# Substitutions in a nanobody against a fern phytocyanin domain

A histidine set in a helix, just past a valine-proline-glycine stretch of loop, marks the site addressed here. The target is a phytocyanin domain-containing protein from Pteridaceae, and the binder is a 120-residue nanobody.

Target sequence: MEGGLPFLVLLLNLYVGLSAASTFKVGGDAGWALNVDMQAWADSQRFYPGDVLEFDYNKEAHDVVEVTEEGFERCTAEDAIATFRSGADRIALQTESTRYFICSVPGHCPAGMKVRIQTV

Starting nanobody: QVQLQESGGGLVQPGGSLRLSCAASGSISSMNVLGWYRQDPGKGRELVALIESSGTTYYAGSVKGRFTISRDNAKNTVYLEMSSLKPEDTAVYYCNAFLFGANGGKGTFWGQGTQVTVSS

This is the structural model for those sequences.
């Protein structure tokens, strides 16, 4: 009867459990667009350090602007932290944080193109 | 440098209809987003409707089903067809055009406004 394998199996399970990061398409199948409940999408899941947000959108119609909490609440990009417009932006969630993203095209953020992302 | 001029406002009875027009001094086919906003005295401008270059539209909940935004690129004109008008639709209506400018800049253009009054 071999008694040494239990520790190796336990270590392998811990190793495998530490290796996965997830990529999330913001807005789900609809992507970053008008007429999407972005916050309901965000609130339906959990985000951890190492995860990646993917913003897919028509770059002729939208941008992605990281803003402060005040900028999110007021739908303004005056204090923009970062601005993206590639149409396929990937943003790493590197640490525990709360981050805020809006579309800065006039009317879009008030119409619901805004999202609060909490990384735990 | 695009100039926008609204027309078609006026006094109308509840339940009536109006068609607003917004004539542009330049091509609207290059505009990324076109829209209509309205403003009560002493309040901020409220988004009413948007049309993106893709043809995607958005309507505020208060006007959905009663108002229709459209564009005629050949005439450089944006329209707002309003039906089943209510006293709460009384406002100054503004046309807006937006484009992404060179070097990451943004161009936003506003008309002078046209008064709509819905009154018995």

Numbering runs sequentially along each chain, without an antibody scheme. Target H108, P110 and A111 are helical, while the rest of the site lies in loops: L34, N35, K59 to D63, R85 and S104 to G107. All structures are models, and every effect on binding is a computational judgment of a predicted interface, not a measurement. Each mutant is built on and compared with the current lead, initially the starting nanobody. Substituted positions always belong to the binder.

## Mutant 1

The substitutions are V to F at position 33 (CDR1) and Y to A at position 58 (CDR2), where the original residues rest against target V105 and A111, respectively. The pair is expected to reduce affinity sharply, and no reliable pose emerges. Crowding at 33 or loss of the ring at 58 could be responsible.

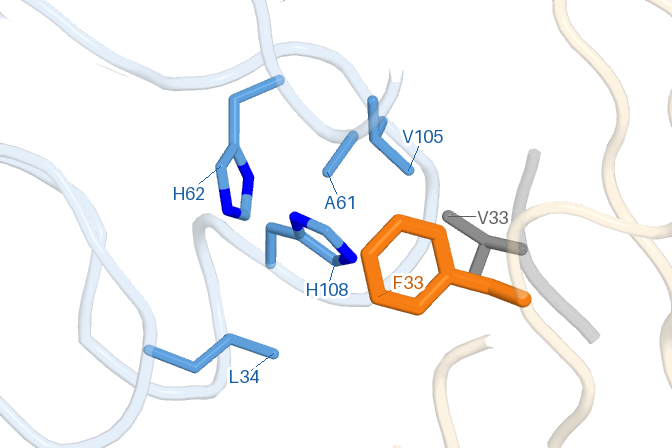
V to F at position 33 near target A61, H62 and V105, with the old side chain gray, the new one orange and target residues blue. Dashes in these pictures mark polar contacts in a single prediction; the text follows the consensus of the predictions, so the two can differ.

## Mutant 2

N to H at position 32 (CDR1) replaces a hydrogen-bond partner of target E60, and F to I at position 98 (CDR3) replaces a ring lying on target V105 and P106. The predicted effect is strongly negative. The model cannot place this binder with confidence, but isoleucine may cover the valine-proline surface poorly.

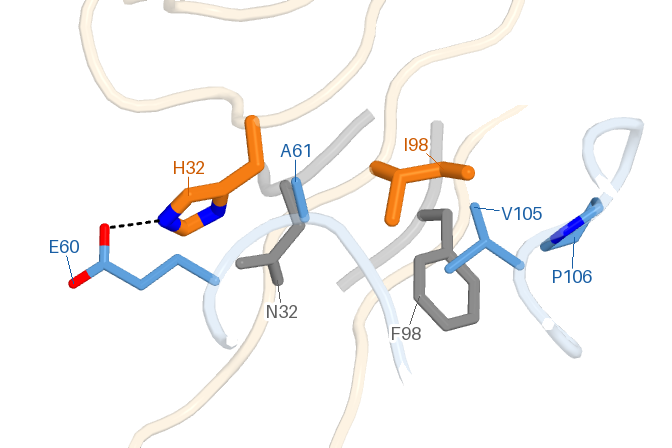
N to H at position 32 and F to I at position 98, with target E60, A61, V105 and P106.

## Mutant 3

This mutant combines L to K at position 50 (CDR2) with K to A at position 106 and T to M at position 108 (both CDR3). Binder L50 and T108 only graze the target, whereas K106 forms a salt bridge with target D63 and a hydrogen bond to S104. The mutant underperforms badly in silico and has no dependable pose. Alanine cannot make the lysine's polar contacts, which is one plausible cause.

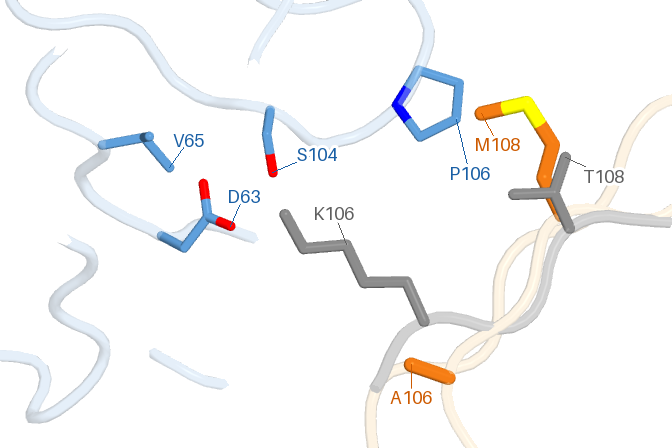
K to A at position 106 and T to M at position 108, overlaid on the earlier pose near target D63, S104 and P106.

## Mutant 4

The substitutions are L to R at position 50, E to W at position 52 (CDR2) and F to K at position 100 (CDR3). Binder L50 is in light contact, E52 touches target L34 and A61 and hydrogen-bonds to H62, and F100 lies against target H62, D63, R85 and V105. The set is computed to be highly unfavorable, leaving the pose unresolved. Added bulk and positive charge may both suit this surface poorly.

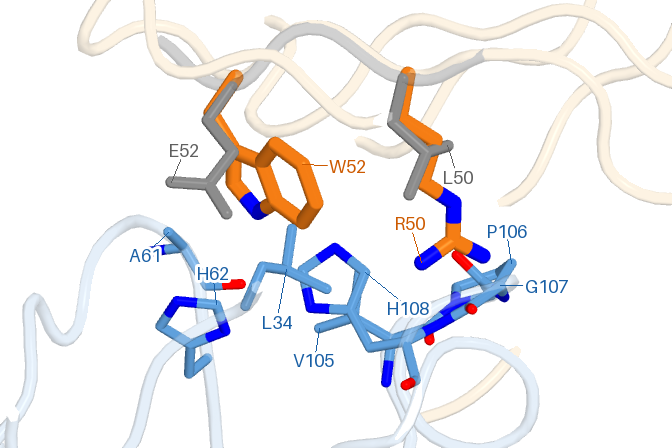
L to R at position 50 and E to W at position 52, overlaid on the earlier pose near target L34, H62 and H108.

## Mutant 5

F to W at position 100 accompanies K to R at position 106. The phenylalanine sits among target H62, D63, R85 and V105, and the lysine engages target D63 and S104. The pair is predicted to boost binding and becomes the current lead.

Binder W100 contacts target E60, D63, R85 and V105 and hydrogen-bonds to the backbone at K59 and E60. Binder R106 keeps the lysine's interactions and also reaches the backbone of target S104. Indole and guanidinium both offer additional hydrogen-bond donors, so either may contribute.

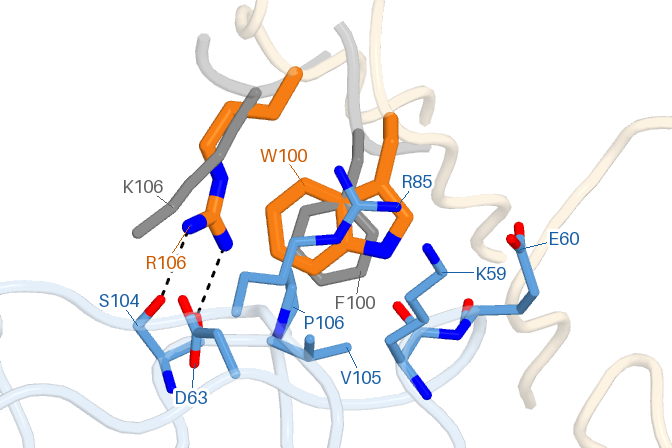
F to W at position 100 and K to R at position 106, with target K59, E60, D63, R85 and S104.

## Mutant 6

Here the changes are V to L at position 33, Y to F at position 58 and R to H at position 106. In the current lead, these residues contact target V105, target L34 and A111, and target D63 and S104, respectively. The predicted effect is negative.

The pose shifts, bringing binder L33 onto target A61 and binder F58 onto target L34 and N35. Binder H106 finds no stable partner, probably because it lacks arginine's reach and charge.

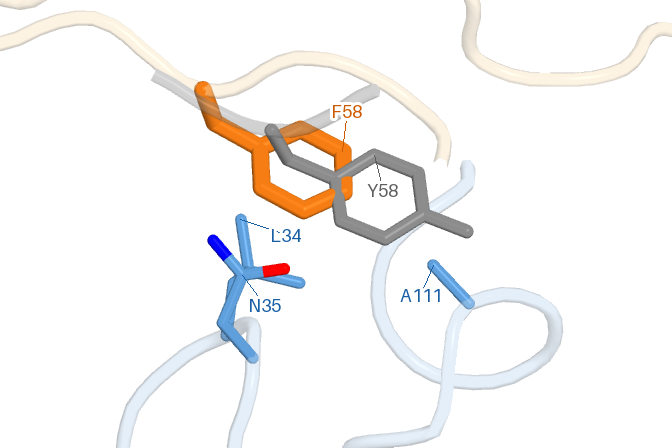
Y to F at position 58, with target L34, N35 and A111.

## Mutant 7

L to D at position 50 alters a residue now resting on target H108, and T to D at position 108 alters one that brushes target P106. This mutant outperforms the current lead in silico and replaces it.

Binder D50 hydrogen-bonds to target H108, and binder E52 gains a bond to target N58, although binder T57 loses its backbone bond to target N35. Binder D108 remains peripheral. Pairing a carboxylate with histidine is chemically reasonable, but the two substitutions cannot be credited separately.

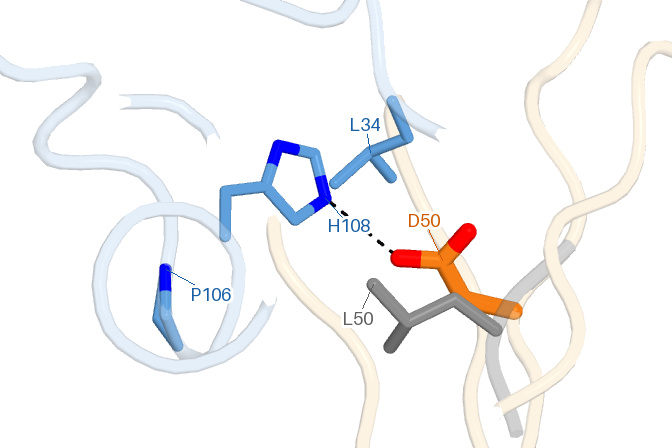
L to D at position 50, with target L34, P106 and H108.

## Mutant 8

The substitutions are N to V at position 32, which hydrogen-bonds to target E60, and Y to F at position 58, which touches target L34, N35 and A111. Together they are predicted to diminish binding greatly.

Binder V32 contacts target A61, and binder F58 retains only target A111. The bonds from binder D50 to target H108 and from binder E52 to target N58 also disappear. An aspartate left unpaired in the interface could be costly.

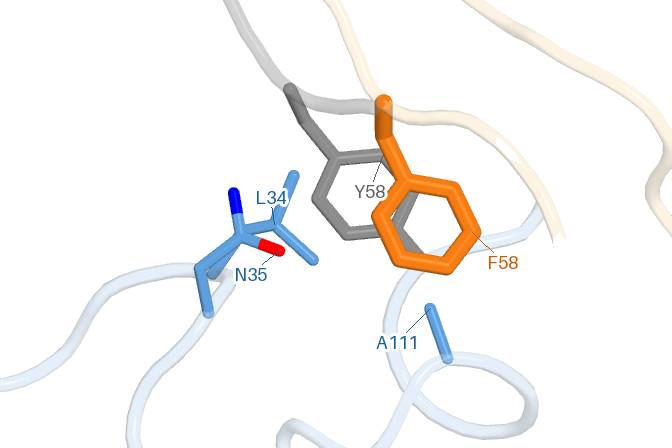
Y to F at position 58, beside target L34, N35 and A111.

## Mutant 9

Y to N at position 58 and F to L at position 98 replace the rings lying on target L34, N35 and A111 and on target V105 and P106. The combination is expected to reduce affinity substantially.

Binder N58 keeps only target L34, and binder L98 only target V105. Framework Y37 of the binder also loses its hold on target G107. The smaller side chains seem unable to span these surfaces.

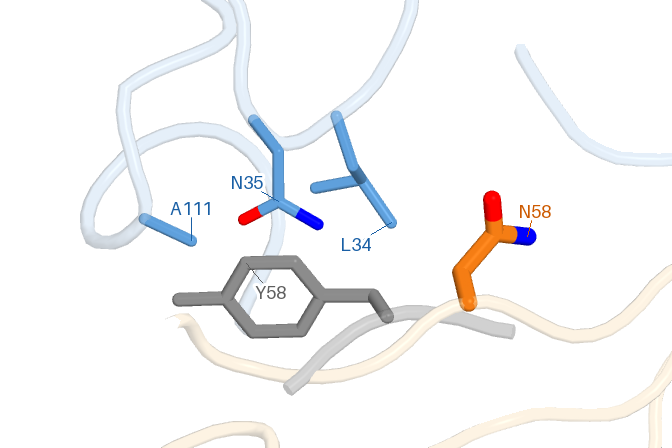
Y to N at position 58, with target L34, N35 and A111.

## Mutant 10

Y to F at position 58 is paired with L to R at position 99 (CDR3). The tyrosine contacts target L34, N35 and A111, while the leucine has no persistent partner. The predicted effect is neutral, and the current lead stands. Binder F58 keeps the same contacts and R99 makes no lasting ones, suggesting that the tyrosine hydroxyl is dispensable here.

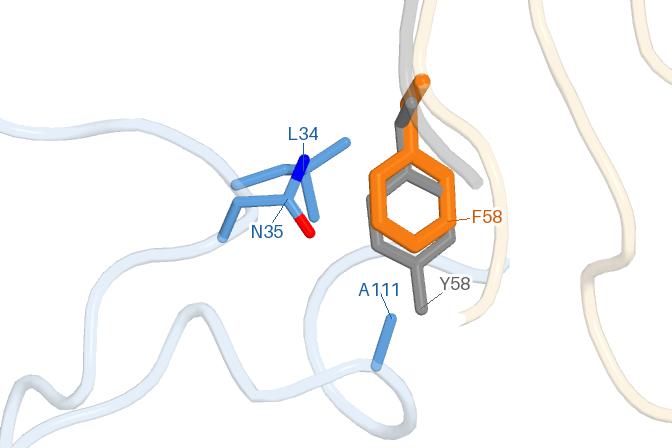
Y to F at position 58, shown against target L34, N35 and A111.

## Mutant 11

F to A at position 98 removes the ring on target V105 and P106. R to K at position 106 changes a residue that hydrogen-bonds to target S104, though it no longer bridges to D63 in the current lead. The pair is computed to be very unfavorable and yields no trustworthy pose. Lysine supported a pose in the starting design, so the missing ring is the likelier cause.

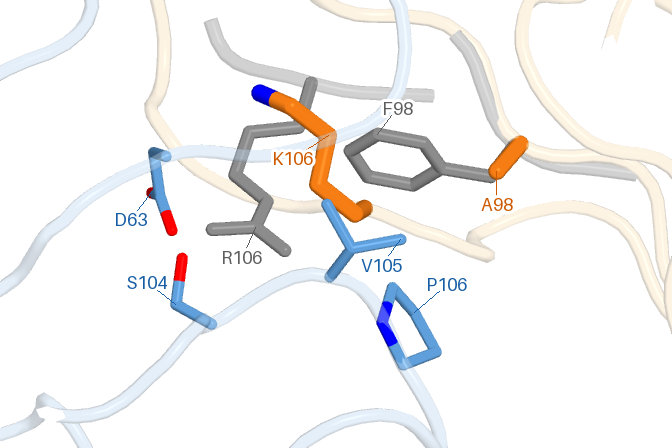
F to A at position 98 and R to K at position 106, overlaid on the earlier pose near target S104, V105 and P106.

## Mutant 12

The substitutions are Y to K at position 58, which contacts target L34, N35 and A111, and Y to W at position 59 (CDR2), which skims target N35. The mutant underperforms by a wide margin in silico, with no settled binding mode. Lysine may be a poor match for this largely nonpolar patch, although the tryptophan could also interfere.

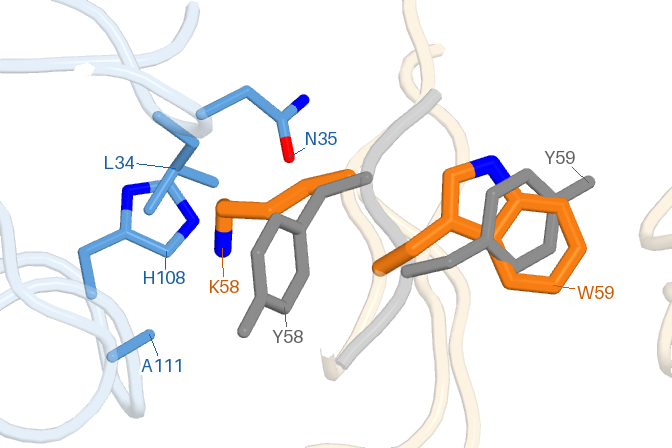
Y to K at position 58 and Y to W at position 59, overlaid on the earlier pose near target L34, N35 and A111.

## Mutant 13

This mutant carries D to S at position 50, Y to F at position 58 and F to Y at position 98. The aspartate bonds to target H108, the tyrosine touches target L34, N35 and A111, and the phenylalanine covers target V105 and P106. The predicted effect is markedly negative.

Binder S50 only brushes target L34, while F58 preserves the tyrosine's contacts. Binder Y98 bonds to the backbone of target A61 but leaves P106, and binder Y37 releases target G107. Weaker contact along target P106 to H108 may explain the decline.

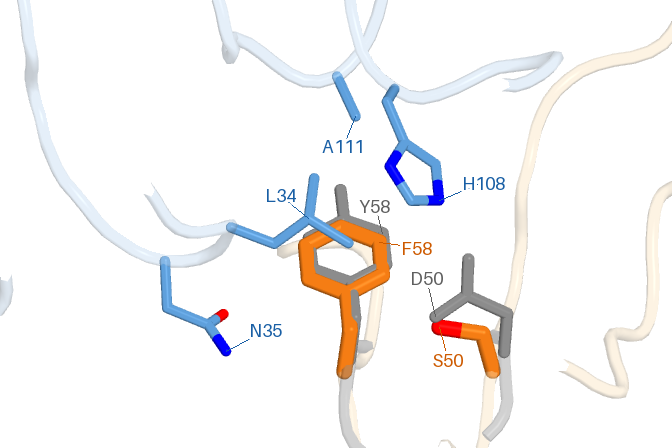
D to S at position 50 and Y to F at position 58, with target L34, N35, H108 and A111.

## Mutant 14

The substitutions are N to V at position 32, D to L at position 50 and Y to F at position 58. The outgoing residues bond to target E60, bond to target H108, and touch target L34, N35 and A111, respectively. The set is expected to enhance affinity and becomes the current lead.

Binder V32 lies on target A61, L50 on target G107 and F58 on target A111. Binder V33 returns to target V105, and framework L47 gains target P110 and A111. This sequence differs from mutant 8 only at position 50, so leucine is strongly preferred to aspartate alongside V32 and F58. It probably completes a nonpolar face, whereas aspartate seems useful only when paired with target H108.

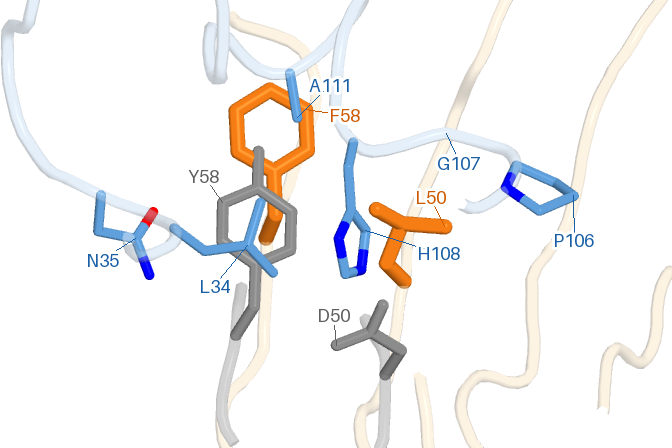
D to L at position 50 and Y to F at position 58, with target L34, G107, H108 and A111.

## Mutant 15

V to N at position 32 and W to F at position 100 are combined with G to A at position 107 (CDR3). The valine touches target A61, the tryptophan bonds to the backbone of target E60 and contacts D63, R85 and V105, and the glycine has no regular partner. The mutant is predicted to diminish binding severely.

Binder N32 bonds to the backbone of target E60, F100 cannot do so, and A107 remains unengaged. Binder L47 loses target P110 and A111, and binder E52 loses its bond to target H108, suggesting a wider loosening of the fit.

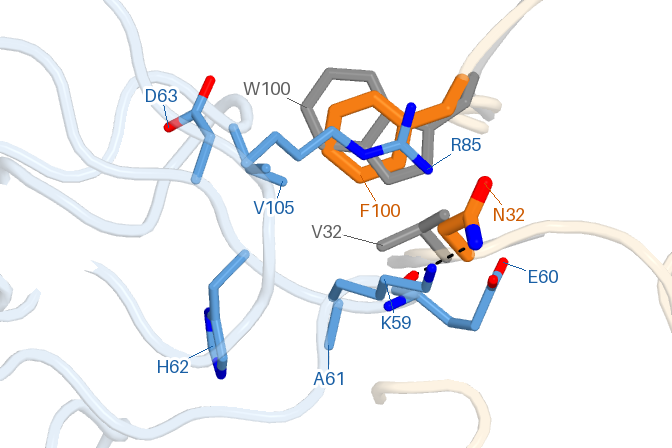
V to N at position 32 and W to F at position 100, with target E60, A61, H62, R85 and V105.

## Mutant 16

The changes are V to F at position 32, F to N at position 58 and R to E at position 106, whose partners are target A61, A111 and S104, respectively. They are computed to be strongly unfavorable, and the pose is uncertain. A glutamate near target D63 could be repelled, but added bulk at 32 and the lost ring at 58 are also candidates.

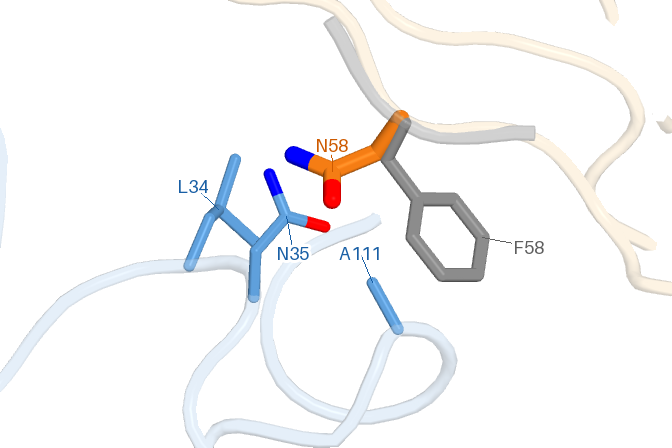
F to N at position 58, overlaid on the earlier pose near target L34, N35 and A111.

## Mutant 17

V to S at position 33 is joined by E to G at position 52 and F to G at position 58. The valine rests on target V105, the glutamate touches target L34 and bonds to H108, and the phenylalanine meets target A111. The expected reduction in affinity is large. Binder S33 and G58 make only glancing contact and G52 no steady contact, so the truncations probably leave too much surface uncovered.

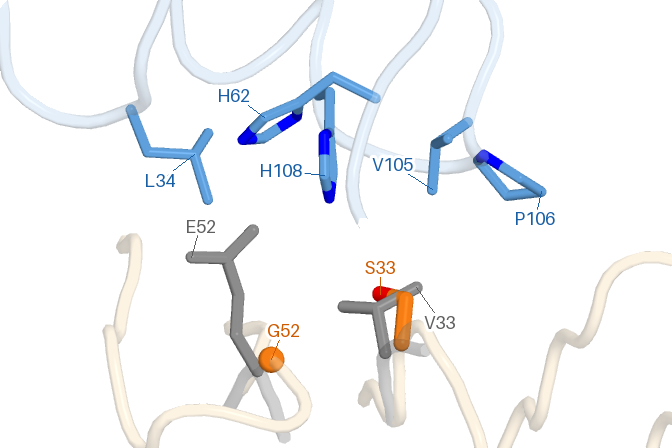
V to S at position 33 and E to G at position 52, with target L34, V105, P106 and H108.

## Mutant 18

F to Y at position 98 modifies the ring on target V105 and P106, while R to I at position 106 replaces the donor to target S104. The mutant underperforms in silico. Binder Y98 keeps the ring's contacts, but I106 has no stable partner, making the lost hydrogen bonding the more evident explanation.

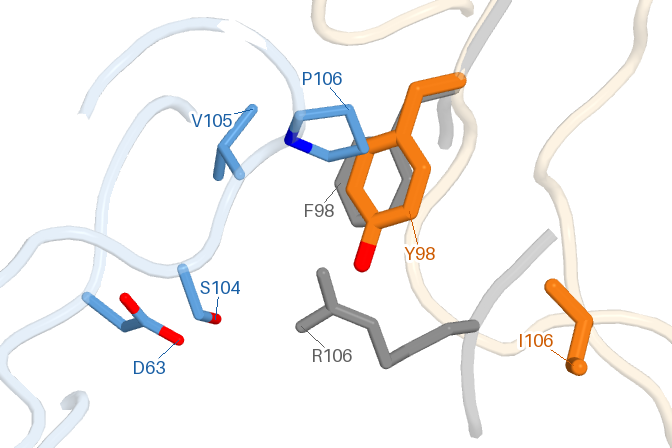
F to Y at position 98 and R to I at position 106, with target D63, S104, V105 and P106.

## Mutant 19

The substitutions are F to Y at position 58, W to F at position 100 and R to K at position 106. The existing residues touch target A111, bond to the backbone of target E60, and bond to the side chain and backbone of target S104, respectively. The predicted effect is negative.

Binder Y58 still meets target A111, but neither F100 nor K106 keeps its bond to the target backbone, and binder L47 loses target P110. This mirrors mutant 5 and supports a joint contribution from tryptophan and arginine.

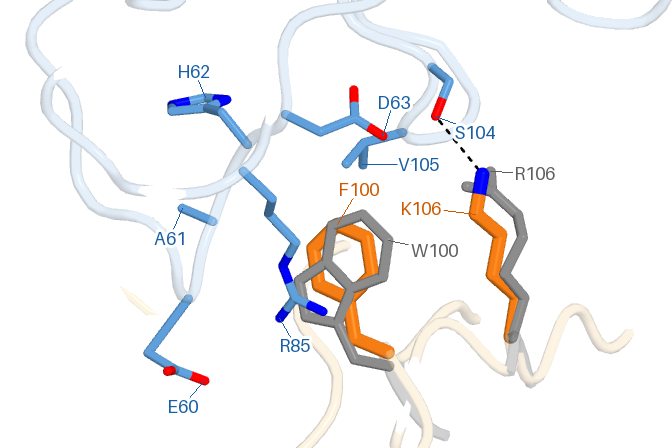
W to F at position 100 and R to K at position 106, with target E60, D63, R85, S104 and V105.

## The final design and what the target favors

Mutant 14 is the best design overall. It far outperforms the starting nanobody in silico, and its interface is predicted with confidence. It differs from the start by V32, F58, W100, R106 and D108, with position 50 back at leucine.

Final sequence: QVQLQESGGGLVQPGGSLRLSCAASGSISSMVVLGWYRQDPGKGRELVALIESSGTTFYAGSVKGRFTISRDNAKNTVYLEMSSLKPEDTAVYYCNAFLWGANGGRGDFWGQGTQVTVSS

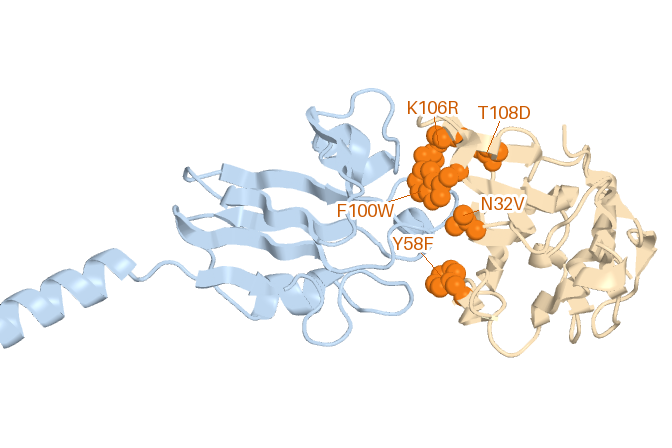
The final complex, with the target pale blue, the binder pale orange and side chains that differ from the start as orange spheres.

The predictions favor nonpolar coverage from target V105 to A111. Binder V33 and F98 cover target V105, with F98 extending to P106. Binder L47 and L50 meet target G107, and L47 also reaches P110 and A111. Position 58 suits an aromatic ring against target A111, with little sign that a hydroxyl matters. Positions 32 and 50 are best chosen together, since V32, introduced with F58, is favored beside L50 but not D50.

The favored polar contacts include several to the target backbone: binder W100 to target E60, R106 to S104, Y37 to G107 and T57 to N35. Binder E52 adds a hydrogen bond to target H108. Binder D108 is retained, but the contacts do not reveal a role for it.

The predictions argue against losing the rings at 58 or 98, enlarging V33, placing a positive charge at 50, and putting short, nonpolar or acidic residues at 106. Because every mutant carries more than one substitution, these preferences are mostly inferred from combinations.